The target is an HPt domain-containing protein from unclassified Desulfobacteraceae.

Target sequence: MDHILDKQALMDMIDHNADLLKELIRLYLANLPKLMAQIKEGVLKKDGSMIEQPAHALKGMSYNISAQKIASAALTLEKTGRSNDLTQIQENYAVLEKEAQDLENVLNALLQSAG

Starting binder sequence: MSSSEEEIEARKEALKQEIKKRLEETLEKLLGHPPNSKLSDEEIYAEFREDVRELARQMRAVDEM

Backbone model:
């Protein structure tokens, strides 16, 4: 869906090059679970410093492919980790996890249609 | 395959390997730029997007050889 991934902006950035699209998607999908696992570890340990950096990276990586919703959810986790105010951490993490699942589904579908 | 075709194929393979290396390096930059780094988020995004755009131009040029 468009609010999960701005496909037009992504295709414009890569000059509509299908091979580059596939490589970018594969690299994103290879790194997404690593960053999510790092964030989850910080959530489980209630350690804001362990949340902040991988959330920052996930935000940037997601913004680079025009995936605004997961980037916004990651920004919330980054701010939460920076402040070390974890009172809403379970709710914030649940939003991020849902957005990651939605984006994986969209990216996998896009990868199938591109190839 | 003619010598010209061998050169084109070798160049395409080298470029694909360079693309993968550059993308991996770009992702590593994102992971290596903590929130207190000197680079702003906008600067990091601009560098990534410019690298990707240049790689797309190079791929188009190789395909048109």
């Amino acid at each position: 869906m468009d609010h999960i991934l701005d496909k037009q902006a992504l295709m414009d950035m890569i000059d509509h090059n299908a091979d580059l699209l596939k490589e970018l998607i594969r690299l994103y999908l290879a790194n997404l679970p690593k960053l999510m696992a790092q964030i989850k570890e910080g959530v489980l340990k209630k350690d804001g410093s362990m949340i902040e950096q991988p959330a920052h990276a996930l935000k940037g990586m997601s913004y680079n492919i025009s995936a605004q919703k997961i980037a916004s959810a990651a920004l919330t986790l980054e701010k939460t980790g920076r402040s070390n105010d974890l009172t809403q951490i379970q709710e914030n993490y649940a939003v991020l996890e849902k957005e990651a699942q939605d984006l994986e589904n969209v990216l996998n579908a896009l990868l199938q249609s591109a190839g | 395959m003619s010598s010209s075709e061998e050169e084109i194929e070798a160049r395409k393979e080298a470029l694909k390997q360079e693309i993968k290396k550059r993308l991996e390096e770009t992702l590593e930059k994102l992971l290596g730029h903590p929130p207190n780094s000197k680079l702003s988020d906008e600067e990091i995004y601009a560098e990534f997007r410019e690298d990707v755009r240049e790689l797309a131009r190079q791929m188009r040029a190789v395909d048109e050889m």

All structures and effects described here are computed, and none has been measured in an experiment.

What happens when the binder takes L to Y at position 31 and D to T at position 41?

The step is computed to be about neutral, so the start remains the working design. In the first helix, Y31 trades contact with target A57 for target N31 and M61. In the second, T41 cannot keep the salt bridge to target K59. A gain and a loss may be cancelling.

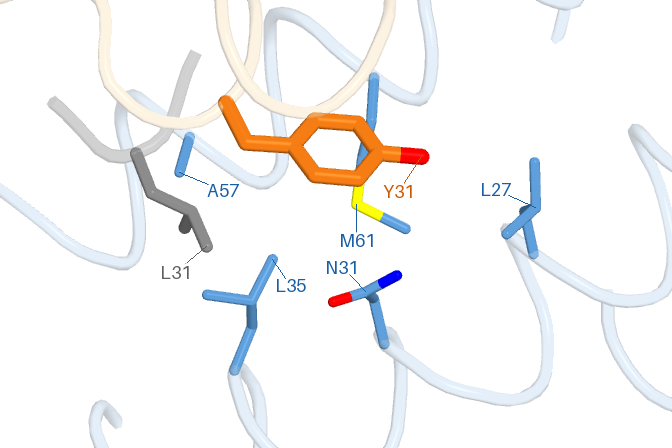
L to Y at position 31 near target N31, A57 and M61, with the old side chain gray, the new one orange and target residues blue. Dashes in these pictures mark polar contacts in a single prediction; some don't hold up in repeat predictions, and the text doesn't count them.

How do G to A at position 32 and Y to N at position 45 fare?

They are computed to be strongly favorable, and both enter the working design. Binder Y45 lay against target G60 and Y63, whereas the smaller amide of N45 hydrogen-bonds to target N64. Position 32 has no steady target contact either way, though alanine may restrain the backbone. Binder K20 and L23 also gain contacts, and neither replacement can be credited alone.

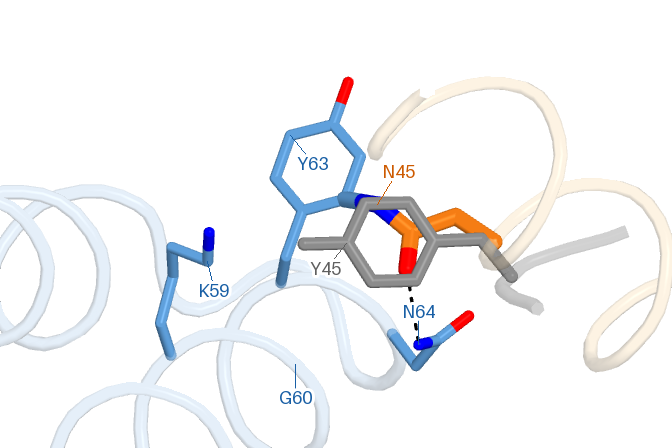
Y to N at position 45, with target G60, Y63 and N64.

What about L to M at position 23 with F to I at position 48?

This pair is computed to be very unfavorable. Binder L23 rested on target E23, L24 and L27, and binder F48 on target M13 and N64. Afterward no reliable bound arrangement is predicted, which suggests that shape matters at one or both sites, beyond being hydrophobic.

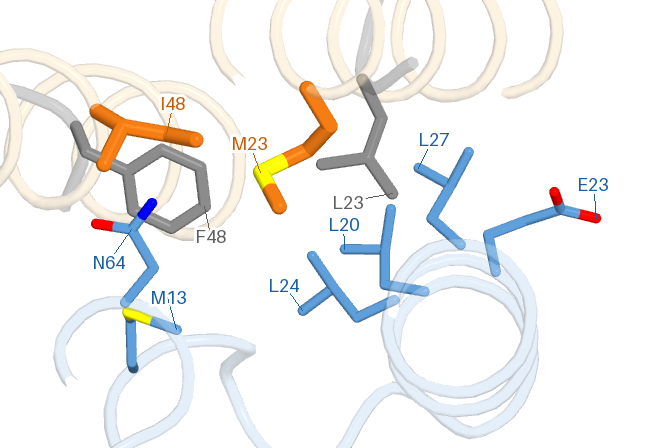
L to M at position 23 and F to I at position 48, with target M13, E23, L24, L27 and N64.

What comes of K to R at position 20 and P to S at position 34?

The effect is computed to be strongly unfavorable. Binder R20 gains a salt bridge to target E23, but S34 in the loop loses proline's backbone hydrogen bond to target H56. Binder E24 and L27 also leave target L27, and the new charge pair apparently cannot compensate.

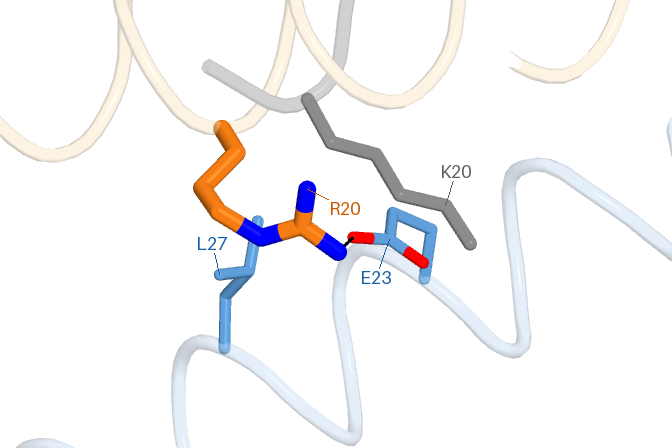
K to R at position 20 near target E23 and L27, with the old binder laid onto the new pose.

And P to K at position 34 with R to K at position 53?

These are computed to be favorable, and both are carried forward. Binder K34 only grazes target Q53 and H56, without the earlier hydrogen bond, and position 53 stays at the fringe of target M13. The contacts do not explain the gain.

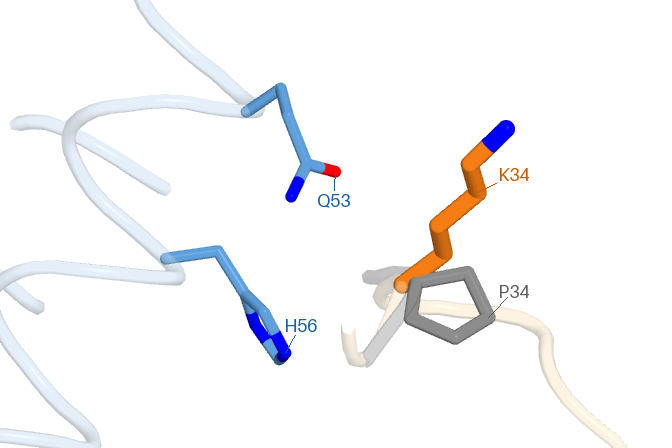
P to K at position 34, with target Q53 and H56.

What follows from K to F at position 20 and A to R at position 56?

The computed effect is negligible, and neither is kept. Binder F20 lies against target D19 and E23. Where A56 touched only target I14, R56 adds contact with target D15 and hydrogen bonds to the backbone of target D12 and M13. Contacts lost by binder V52 and M59 may offset this.

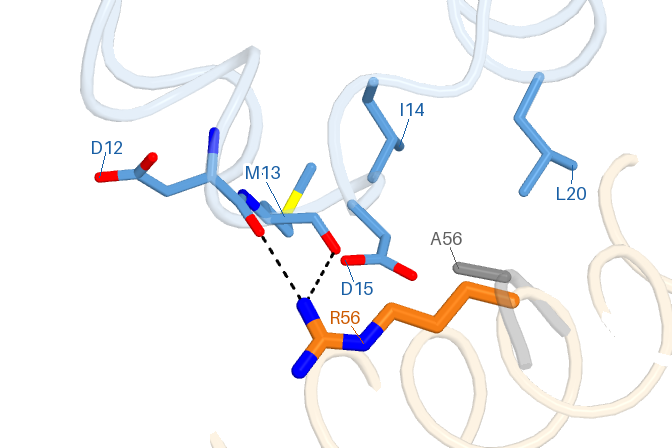
A to R at position 56, with target D12, M13, I14 and D15.

How does the binder respond to L to K at position 23 and K to R at position 34?

The change is computed to be highly unfavorable. Binder K23 forms a salt bridge with target E23 but leaves target L24 and L27, and the binder shifts. R34 remains marginal, near target H56. A charge probably suits the leucine patch poorly.

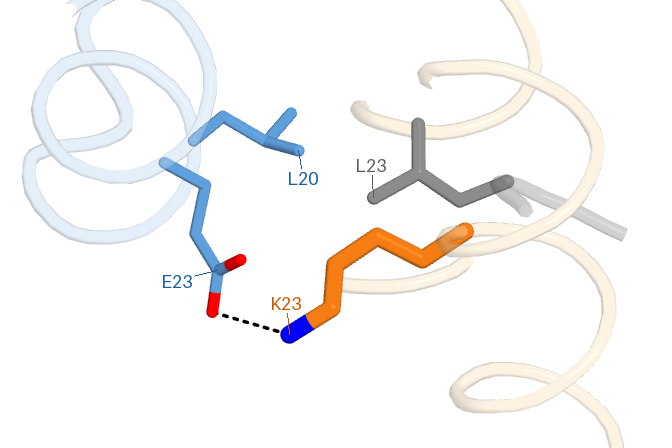
L to K at position 23 near target L20 and E23, with the old binder laid onto the new pose.

What do L to M at position 27 and K to I at position 34 do?

They are computed to make little difference and are set aside. Binder M27, flexible and nonpolar, keeps leucine's contacts with target L27 and M61. I34 only brushes the target, as lysine did.

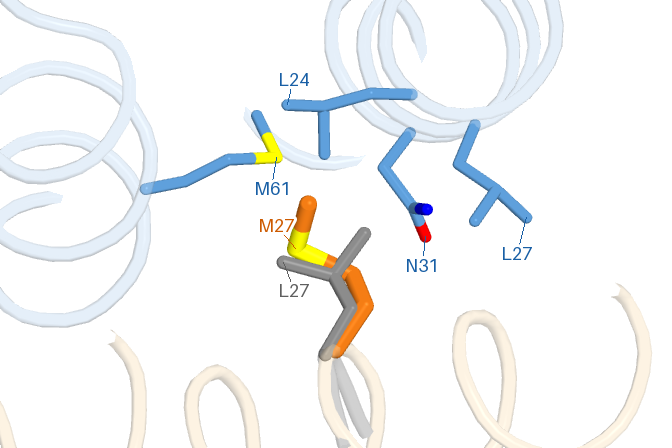
L to M at position 27, with target L27 and M61.

What is the effect of L to W at position 31 and P to L at position 35?

It is computed to be strongly unfavorable. Binder W31 keeps target N31 and M61 but loses A57, while binder L35 adds target Q53 to proline's contacts with E52 and H56. Binder L27 leaves target M61, and binder L30 leaves target G60 and N64. The large ring or a looser loop may displace these neighbors.

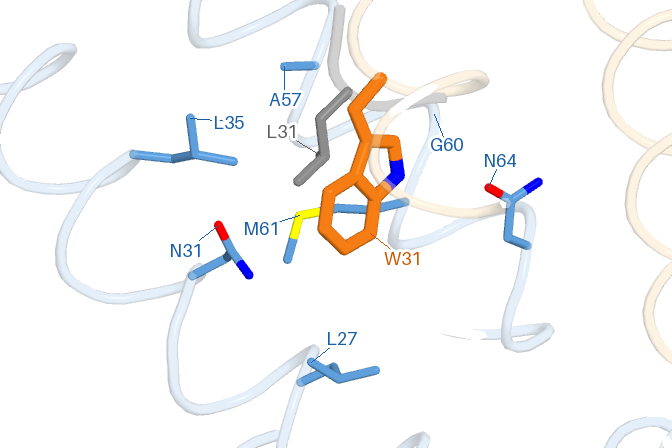
L to W at position 31, with target N31, A57 and M61.

How about K to R at position 16 and L to K at position 30?

A large unfavorable effect is computed. Binder R16 loses lysine's salt bridge to target D19 despite having the same charge. K30 gives up leucine's fit against target G60 and N64, and binder N45 loses its hold on N64 too. Either replacement could be responsible.

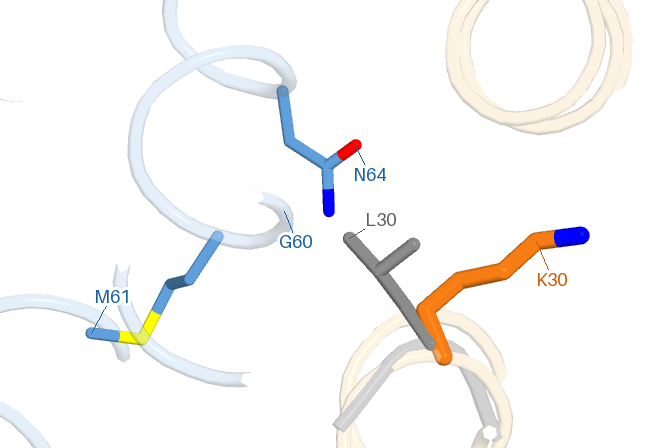
L to K at position 30, with target G60, M61 and N64.

Where do L to F at position 31 and F to Q at position 48 lead?

This step is computed to be very unfavorable. Binder F31 leaves target A57 and M61 and reaches target L35, while polar Q48 loses target M13 and scarcely meets N64. Since tyrosine was tolerated at 31 in the starting design, losing the ring at 48 is a plausible cause.

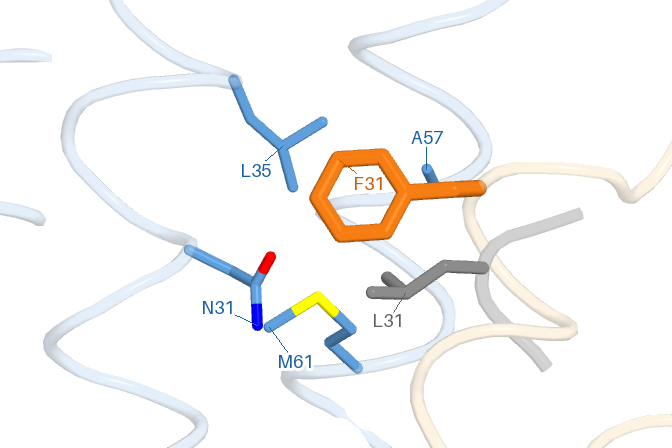
L to F at position 31, with target N31, L35, A57 and M61.

What results from L to K at position 27 and L to M at position 31?

Together they are computed to be strongly unfavorable. Binder K27 hydrogen-bonds to target N31 instead of covering target L27 and M61. Binder M31 also leaves target M61, touching target L35 and making a backbone hydrogen bond to Q53. The polar links seem a poor exchange for nonpolar packing.

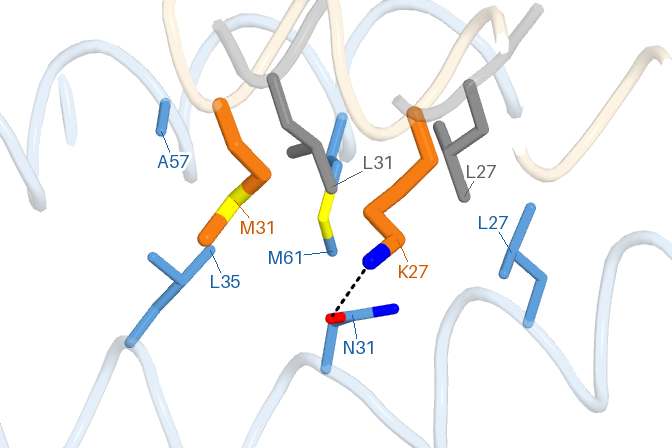
L to M at position 31 and L to K at position 27, with target L27, N31, L35 and M61.

What if N to Y at position 45 accompanies A to R at position 56?

The pair is computed to be roughly neutral and is not adopted. Binder Y45 covers target G60, Y63 and N64 without asparagine's hydrogen bond. R56 again reaches the backbone of target D12 and M13, while binder F48 and V52 lose M13, possibly offsetting the new bonds.

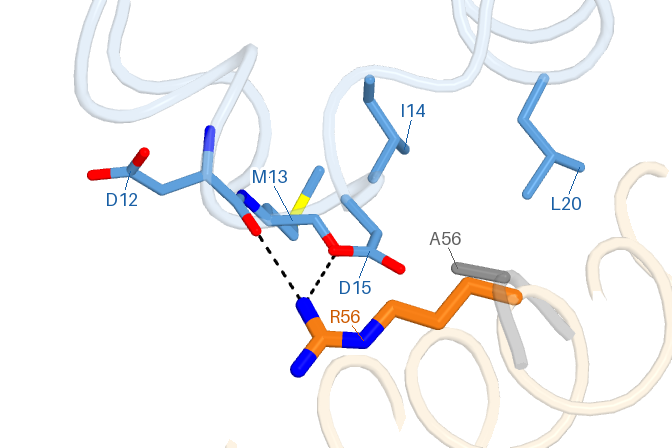
A to R at position 56, with target D12, M13, I14 and D15.

How do L to F at position 30 and K to T at position 34 compare with the working design?

They are computed to be far less favorable. Binder F30 loses target G60 and only skims N64, and T34 stays peripheral. Binder H33 loses its hydrogen bonds to target H56. As lysine also lost the G60 contact, leucine's shape may matter at 30.

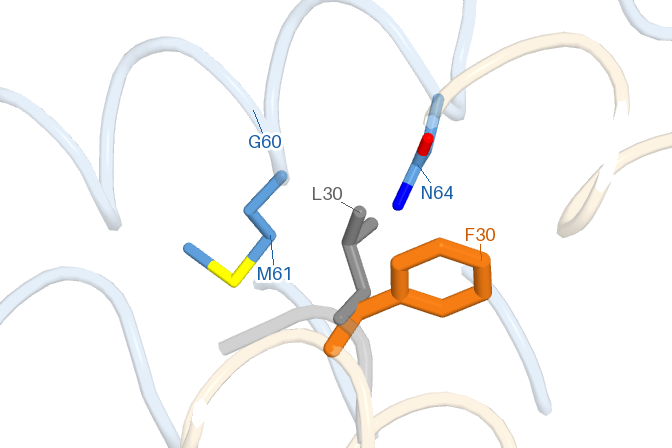
L to F at position 30, with target G60, M61 and N64.

What happens with K to R at position 20 and L to Y at position 55?

Essentially no change is computed, so the working design stands. Binder R20 pairs with target D19 and still touches E23. The larger Y55 rests on target L20, which leucine hardly reached, but binder D63 loses its hydrogen bond to target N17. Arginine at 20 thus appears tolerable here.

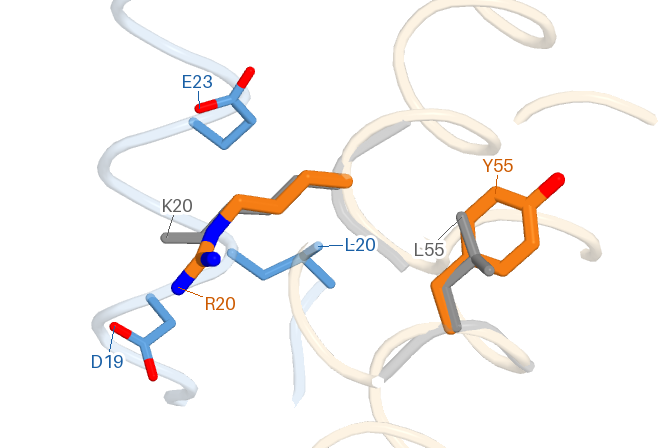
K to R at position 20 and L to Y at position 55, with target D19, L20 and E23.

And R to E at position 49 with K to R at position 53?

These replacements are computed to be highly unfavorable. Binder E49 still touches target M13, and R53 gains both that contact and a hydrogen bond to the backbone of target D12. Binder L27 loses target M61. The new negative charge may be unwelcome near this acidic stretch, but the local contacts do not explain the loss.

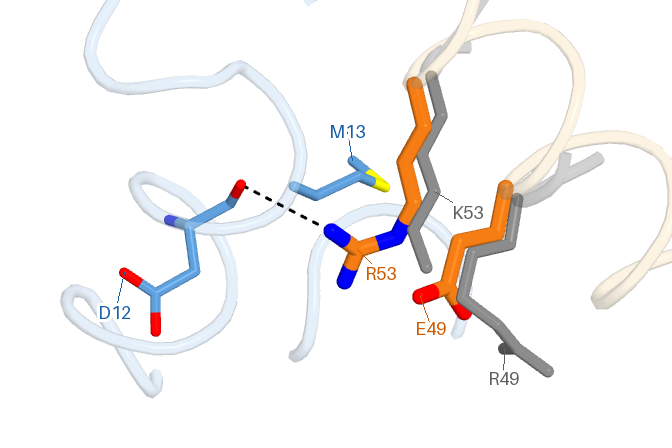
R to E at position 49 and K to R at position 53, with target D12 and M13.

What do I to D at position 19 and E to Y at position 24 bring?

The outcome is computed to be strongly unfavorable. Binder D19 loses isoleucine's faint contact with target L20, and Y24 moves from target L27 to E23. Binder L23 and L27 both lose packing partners, suggesting that the first helix sits less well.

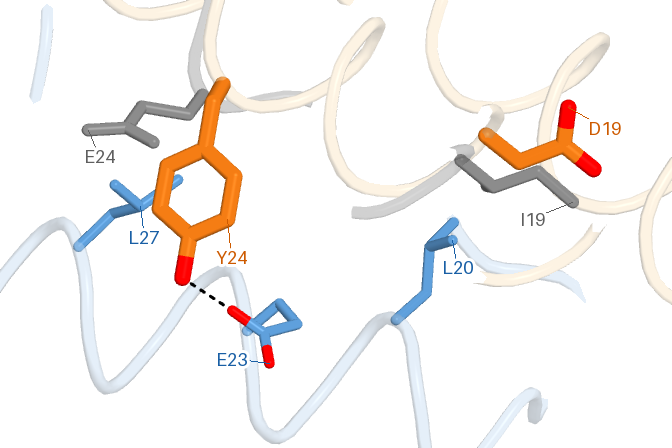
E to Y at position 24 and I to D at position 19, with target L20, E23 and L27.

What about E to Q at position 24 with N to Y at position 45?

The step is computed to be about even, and neither is retained. Binder Q24 touches target L27 as glutamate did, so the charge seems dispensable. Y45 again exchanges a hydrogen bond for wider packing, which casts doubt on asparagine alone explaining the earlier large gain.

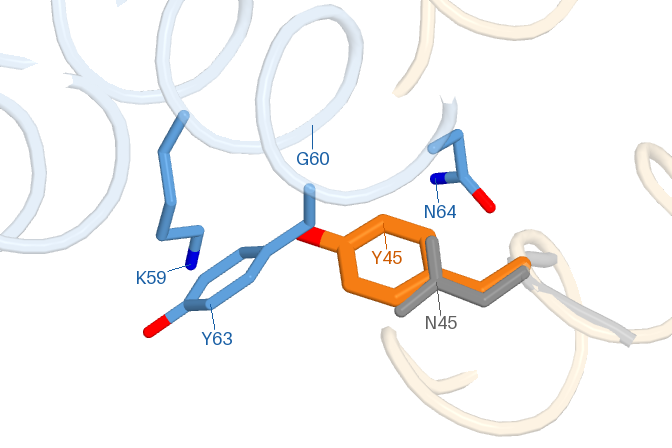
N to Y at position 45, with target G60, Y63 and N64.

How do H to Y at position 33 and V to E at position 52 turn out?

Their effect is computed to be very unfavorable. Binder Y33 keeps a backbone hydrogen bond to target H56 but loses the side-chain one and the link to target Q53. Binder E52 still touches target M13 and bonds to N64, which binder N45 releases. Placing a charge beside methionine may add to the cost.

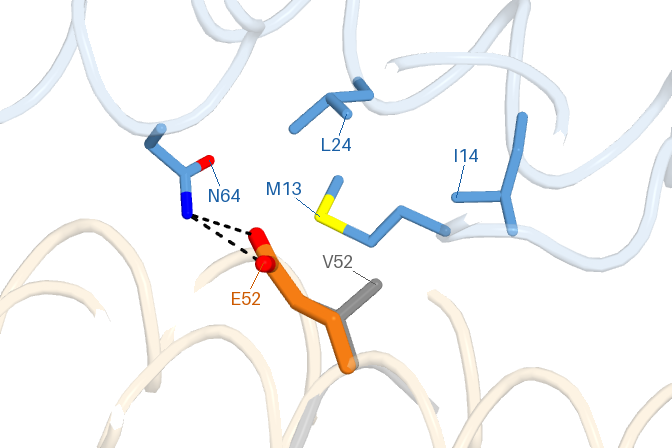
V to E at position 52, with target M13 and N64.

Which design is best overall?

It carries G to A at position 32, P to K at position 34, Y to N at position 45 and R to K at position 53. It is computed to be far more favorable than the start, with a confidently predicted interface.

Final binder sequence: MSSSEEEIEARKEALKQEIKKRLEETLEKLLAHKPNSKLSDEEINAEFREDVKELARQMRAVDEM

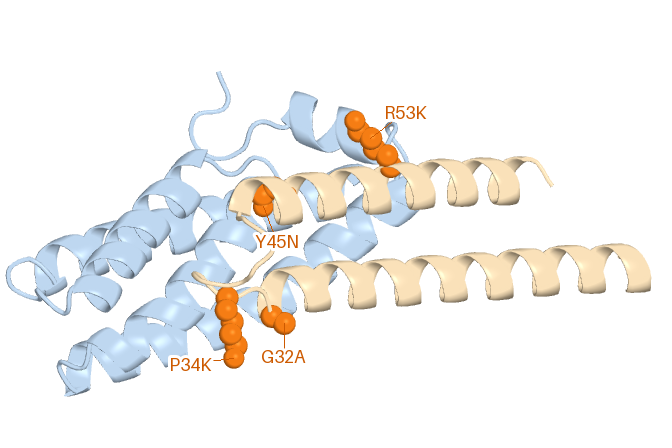
The whole final complex, with the target pale blue, the binder pale orange and the side chains that differ from the start as orange spheres.

What does this target want from a binder?

The predictions favor leucines at binder positions 23, 27, 30 and 31, covering target L24, L27, A57, G60 and M61, with methionine tolerated at 27. Every step that breaks the contact between binder position 27 and target M61 is strongly unfavorable. The predictions also favor keeping F48 and V52 against target M13, H33 and P35 beside target H56, and K16 paired with target D19. Position 45 appears to accept asparagine or tyrosine against target Y63 and N64, and positions 20 and 56 have some latitude.

Although every replacement was tried in a pair, the pattern argues against lysine at 23, 27 or 30, acids at 19, 49 or 52, and loss of the ring at 48. Extra salt bridges and hydrogen bonds are not predicted to make up for disturbed nonpolar packing.